# Side-chain replacements in a nanobody against a Crp/Fnr regulator

The target is a Crp/Fnr family transcriptional regulator from Clostridium.

Target sequence: MSEDISRKLGLLYDIYPVLKDINKKSNGVFEEKIILIELKSGEFIKSSEEKSCAGFPLVIRGEIKIQRINEEGDETNLYTIKKGELCHEAFGCFMNCLPLNIEGYAIQNLEMFIVPPEVLSKYLFNNLEFFQALYKDLYRKFRGIIDKNENIIHEPIDTRLAKFLKEKGTSNIYITHNEIAKEIGSSREVVSRKLKKLENEGVLTLSRGKITLIKKL

Starting nanobody, numbered sequentially along the chain: QVQLVESGGGLVQAGDSLRVSCAGSGFTFSSYRMGWFRQAPGKEREFVASINKKGEALYADSVRGRFTISRDNAESMMYLQMNSLKPEDTAVYYCAAQRKRRGSYVDAESYDYWGQGTQVTVSS

Computed backbone of the complex, before any changes:
Amino acid sequence: MSEDISRKLGLLYDIYPVLKDINKKSNGVFEEKIILIELKSGEFIKSSEEKSCAGFPLVIRGEIKIQRINEEGDETNLYTIKKGELCHEAFGCFMNCLPLNIEGYAIQNLEMFIVPPEVLSKYLFNNLEFFQALYKDLYRKFRGIIDKNENIIHEPIDTRLAKFLKEKGTSNIYITHNEIAKEIGSSREVVSRKLKKLENEGVLTLSRGKITLIKKL
Amino acid sequence: QVQLVESGGGLVQAGDSLRVSCAGSGFTFSSYRMGWFRQAPGKEREFVASINKKGEALYADSVRGRFTISRDNAESMMYLQMNSLKPEDTAVYYCAAQRKRRGSYVDAESYDYWGQGTQVTVSS
């Protein structure tokens, strides 16, 4: 084993202390079987095309950005995975969960060890401390997603109104102020006041049951 | 006709700063991921930085912390602020545009349009 790999194994155990006990209980098989993978910034983490699980990543340097990309190429950031954190897509794969249809890429040079499926099943999944770490990490990431969703729902009324009008995709929008209020979770009075402000600023014009956009929102 | 035109290159001393710009025309600038690549003599073109439609940046590790990419969609401009320049940064810097990712963000083959490049030379 090279001096460089030995140093990186030392980092692994510092970052994930439970793995020391796991390696000891495996009589060194864990350490022998894990594989060092290095990716440059911007490179994507490859997934198996055969639907077999590729392995469980353990990050020692760098950061993985987890995203979805829509058909138009818009990127939605979901969360990151950095040293000391755990990969829930890899865990879901081993548990035969439906894919999340997400992808990950390195946002700086990335170094990680991959735990092969047989090693993960035999030595990690039957370790209570590891399972507790996995659950705590999942819970924290899930809370992050809940917080993002709450922020979207509770965006300022100005922002929600602008998004609503933009989503119509036309300059002439036939809708009442009361209907807008229901759609964005506000009152008719608040919507009317905000629309009047935008009219005064020259962004749109108001007429009976109609909103005409003058400037792009 | 799609055009990407770089400007702002020049000769500077090690430790200096320099800002290069890319002007885009003939396409909807705000719909593209924009990137900077560079090519030193006798070397392959390498990724430097990119910035997605929402303004989120990605850097090669060799420039992270020293370079800052930015974009101005209203003016169809992209910028690269290069601080703490080193002789190793000497290269022709190319602006590139990508509509959809076809592989990675760092592979030149994934970019649809290219500028002619601007020379940056860093003397020791």

All structures and outcomes described here come from computational prediction, and none has been confirmed by experiment.

## The CDRs facing target F44 and E75

The CDR3 mutant R101H is predicted to bind about as well as the starting design, which remains the current lead. Histidine keeps the packing against target F44 and trades the salt bridge to target E103 for a hydrogen bond. Binder G103 and Y105 gain backbone hydrogen bonds, perhaps offset by lost framework packing on target Q108 and the approach of binder D107 to the like-charged target E43.

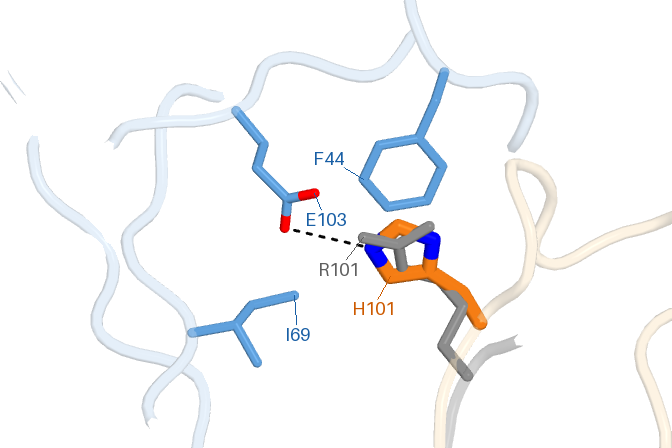
R101H beside target F44, I69 and E103, with the old side chain in gray, the new one in orange and target residues in blue. Each close-up shows one of several predicted models, with close polar atoms joined by dashes; the text follows the consensus of the predictions, so the two can differ.

For E56R/K100A, predicted affinity is far lower. In the current lead, binder E56 hydrogen-bonds to target N77, while binder K100 bonds to the backbone of target E71 and rests against E72. Arginine at 56 might seem suited to the nearby target E75, but the mutant cannot be placed reliably, and neither replacement can be blamed alone.

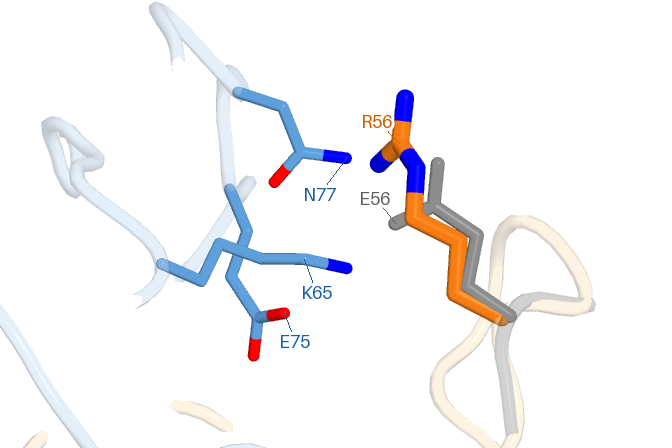
E56R laid onto the earlier pose, with target K65, E75 and N77.

R33W, in CDR1, is expected to reduce affinity greatly. Binder R33 forms a salt bridge with target E75, and no dependable complex emerges with tryptophan. The likely cause is the loss of a charge partner for the carboxylate, the bulk of the indole ring, or both.

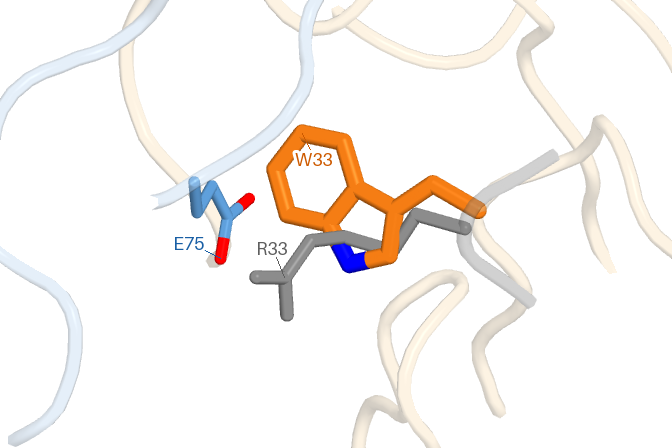
R33W superimposed on the earlier pose, next to target E75.

R101H/S104V is computed to be strongly unfavorable. Binder S104 only grazes target G42 and F44 in the current lead, yet the mutant has no well-defined binding mode. Because R101H alone is neutral, suspicion falls on valine, whose branched, nonpolar side chain may fit poorly here, at least alongside H101.

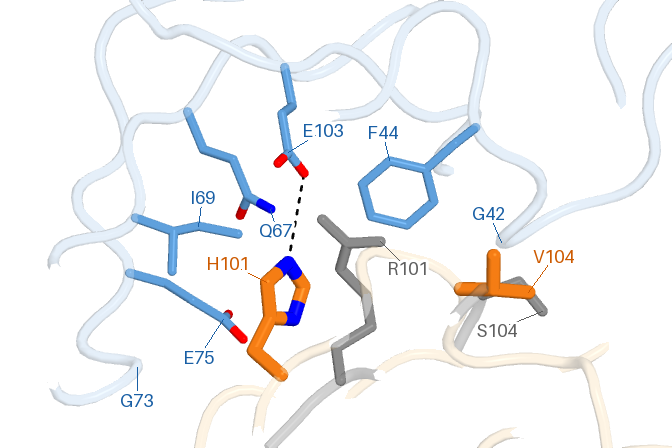
R101H/S104V among target G42, F44, Q67, I69, G73, E75 and E103.

The binder mutant Y105F is predicted to bind worse. Its ring still lies against target F44 and Y105 and now also packs against E75, but the hydrogen bonds to target Q67 and E75 disappear. The tyrosine hydroxyl therefore seems to supply something that packing alone cannot.

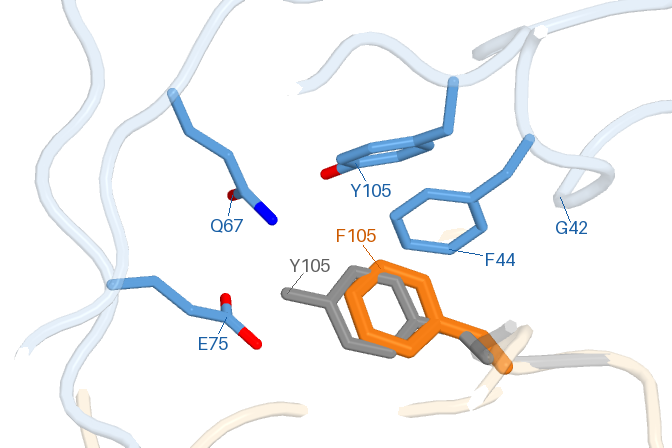
Binder Y105F with target G42, F44, Q67, E75 and Y105, the old binder laid onto the new pose.

R33K/N52Q is inferior to the current lead by the score. Lysine preserves the salt bridge to target E75, but the longer amide at CDR2 position 52 bonds to target N77 and Y105 instead of E75. The nanobody shifts: its K54 loses a hydrogen bond to the target E75 backbone, and its E56 leaves target N77 for a salt bridge with target K65. This rearrangement plausibly explains the decline, although the two replacements are not separated.

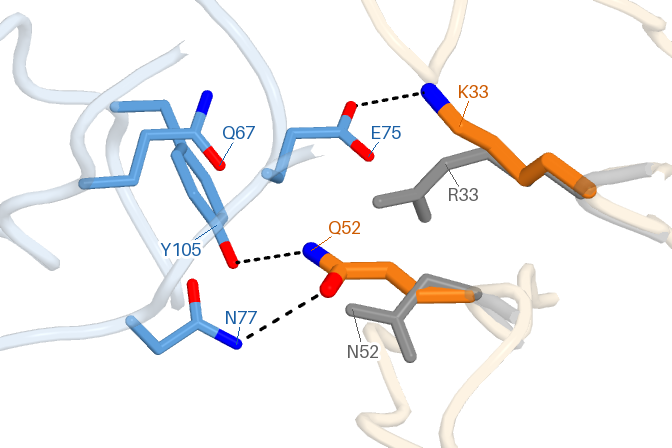
R33K/N52Q with target Q67, E75, N77 and Y105, the old binder laid onto the new pose.

N52T/G103A is predicted to bind far worse, and its position on the target is uncertain. Threonine may be too short to keep the hydrogen bond from binder N52 to target E75. Binder G103 only brushes target F44, but glycine could permit a loop shape that alanine resists. Either replacement could be responsible.

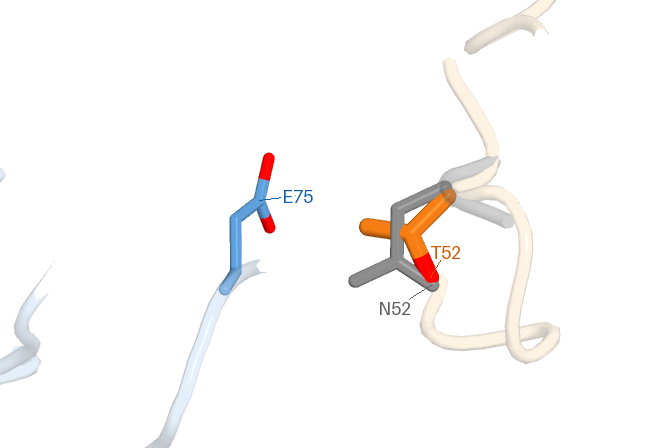
N52T laid onto the earlier pose, beside target E75.

## CDR3 between target E72 and the S41–F44 loop

Q98R is expected to enhance affinity, and this mutant becomes the current lead. Neither glutamine nor arginine makes a persistent contact with the target. Further along CDR3, however, R101 gains packing against target I69, while S104 settles against target E43 and hydrogen-bonds to the F44 backbone. The effect appears indirect, possibly through the conformation of the loop.

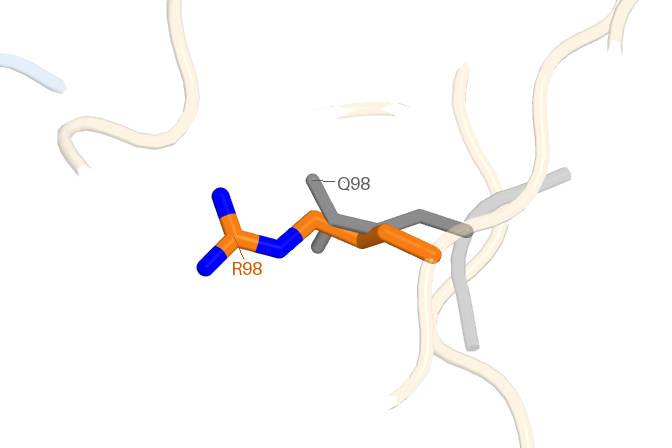
Q98R, with no target residue close enough to be drawn.

With the binder replacement Y105L, predicted affinity is much lower. In the current lead, this tyrosine packs against target F44 and Y105, hydrogen-bonds to target Q67 and E75, and pairs its backbone with that of target G42. Leucine has neither ring nor hydroxyl and yields no credible placement. Together with the milder loss for phenylalanine, this suggests that both features matter.

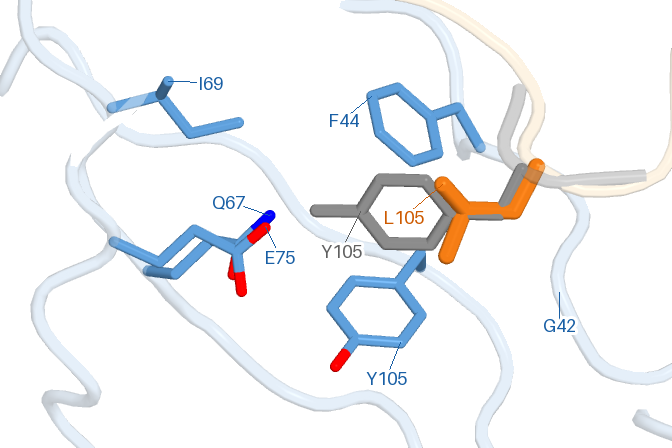
Binder Y105L overlaid on the earlier pose, with target G42, F44, Q67, I69, E75 and Y105.

S104N leaves predicted affinity essentially unchanged and is not carried forward. Like serine, asparagine touches target E43 and hydrogen-bonds to the F44 backbone, although it gives up packing against F44. A small polar residue that keeps the hydrogen bond seems sufficient.

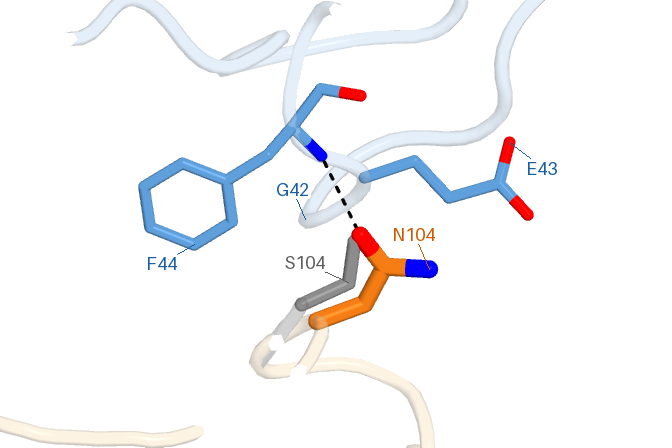
S104N beside target G42, E43 and F44.

R99G is computed to be favorable and joins Q98R in the current lead. Glycine has no stable target contact, so the salt bridge from binder R99 to target E72 is lost, but binder K100 takes over that pairing. Likewise, binder R102 replaces R101 as the partner of target E103, and R101 leaves target I69. Glycine may give the backbone freedom to seat the loop more comfortably, outweighing the direct contact it removes.

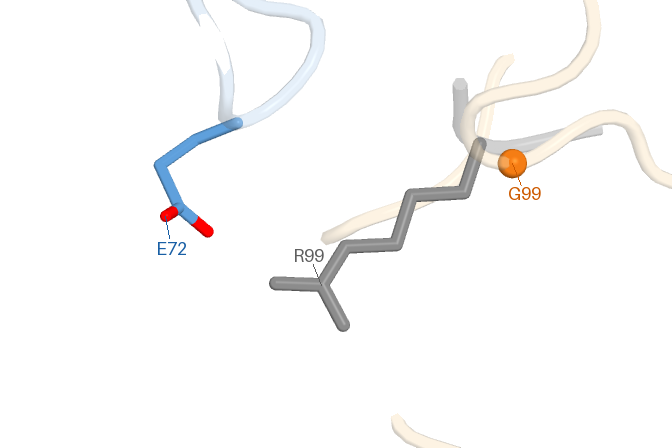
R99G near target E72.

On this new background, S104N is again about level by the score and is not retained. As before, it keeps the contact with target E43 and the hydrogen bond to the F44 backbone while losing the F44 packing. Glycine at binder position 99 does not appear to alter what this site tolerates.

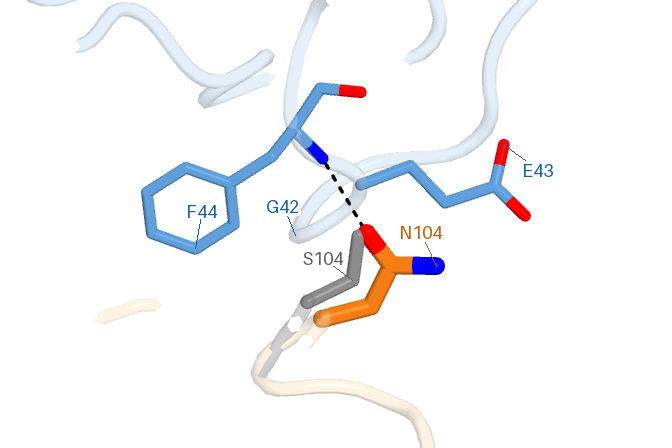
S104N with target G42, E43 and F44.

The double mutant S104N/V106S is predicted to bind better and becomes the current lead. N104 behaves as it does alone. Binder V106 lies against target G42 and E43, whereas serine keeps only the G42 contact and adds a hydrogen bond to the target S41 backbone. The salt bridge between binder R102 and target E103 is lost. Since S104N alone is neutral, the gain probably comes from S106, whose hydroxyl suits the polar backbone of this target loop, though it may depend on N104.

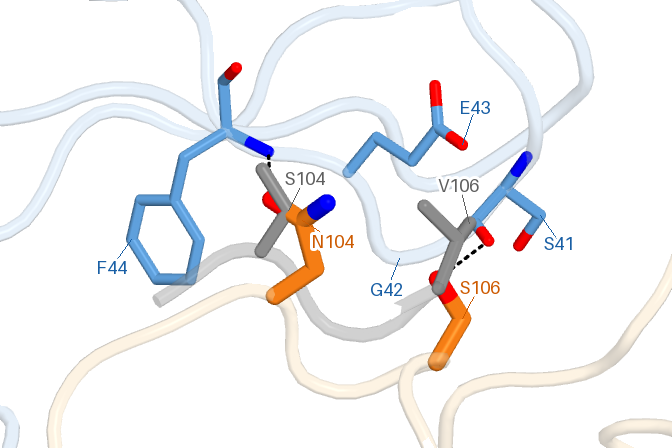
S104N/V106S along target S41, G42, E43 and F44.

K100S is computed to be roughly neutral, and the current lead keeps its lysine. By this stage binder K100 only packs against target E72, and serine makes no lasting contact. That packing seems to contribute little.

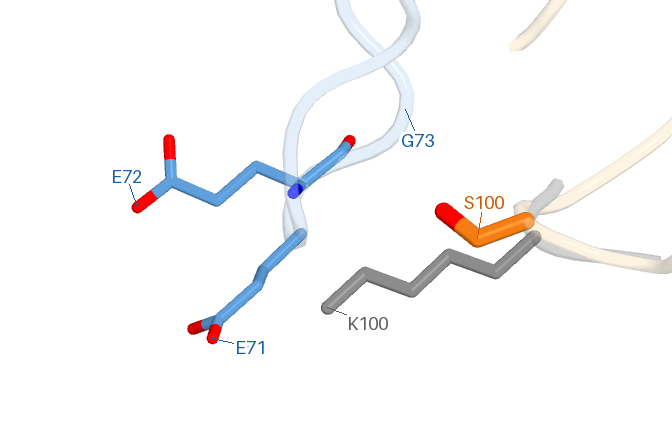
K100S near target E71, E72 and G73.

## The whole interface

The best design overall carries Q98R/R99G/S104N/V106S. It is predicted to bind far better than the starting nanobody, with moderate confidence in the modelled interface.

Final sequence: QVQLVESGGGLVQAGDSLRVSCAGSGFTFSSYRMGWFRQAPGKEREFVASINKKGEALYADSVRGRFTISRDNAESMMYLQMNSLKPEDTAVYYCAARGKRRGNYSDAESYDYWGQGTQVTVSS

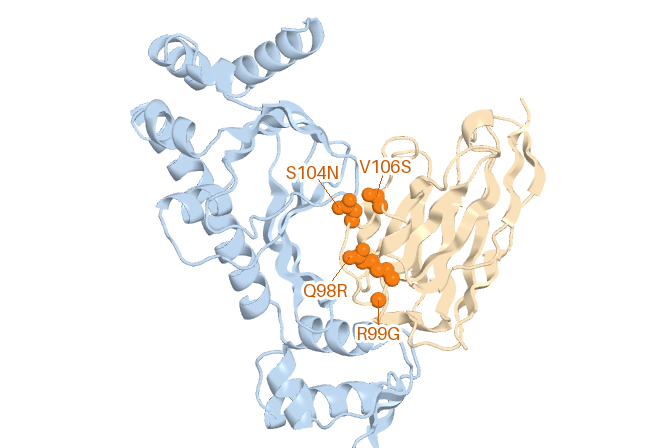
The final complex, with the target in pale blue, the binder in pale orange and side chains that differ from the start as orange spheres.

The predictions favor a binder that surrounds target E75 with complementary groups: a positive side chain at 33, asparagine at 52 and tyrosine at 105. That tyrosine also bonds to target Q67 and sets its ring against target F44 and Y105. The final model retains binder K53 against target D74, E56 against target N77, L58 against target Y105 and I107, and framework D61 and R64 near target Q108, although no mutant tests these individually.

Along the target S41–F44 loop, the predictions favor small polar residues that hydrogen-bond to the backbone, namely serine or asparagine at binder position 104 and serine at 106. Arginine at 98 and glycine at 99 are preferred without steadily touching the target, probably because they shape CDR3. Binder positions 100 and 101 tolerate serine and histidine, respectively, in the backgrounds tested.

The replacements to avoid, by these predictions, are tryptophan at binder position 33 and those that remove the hydroxyl or ring at 105. Valine at 104 is suspect, and E56R/K100A, R33K/N52Q and N52T/G103A are disfavored as pairs, each altering a CDR2 residue close to target E75.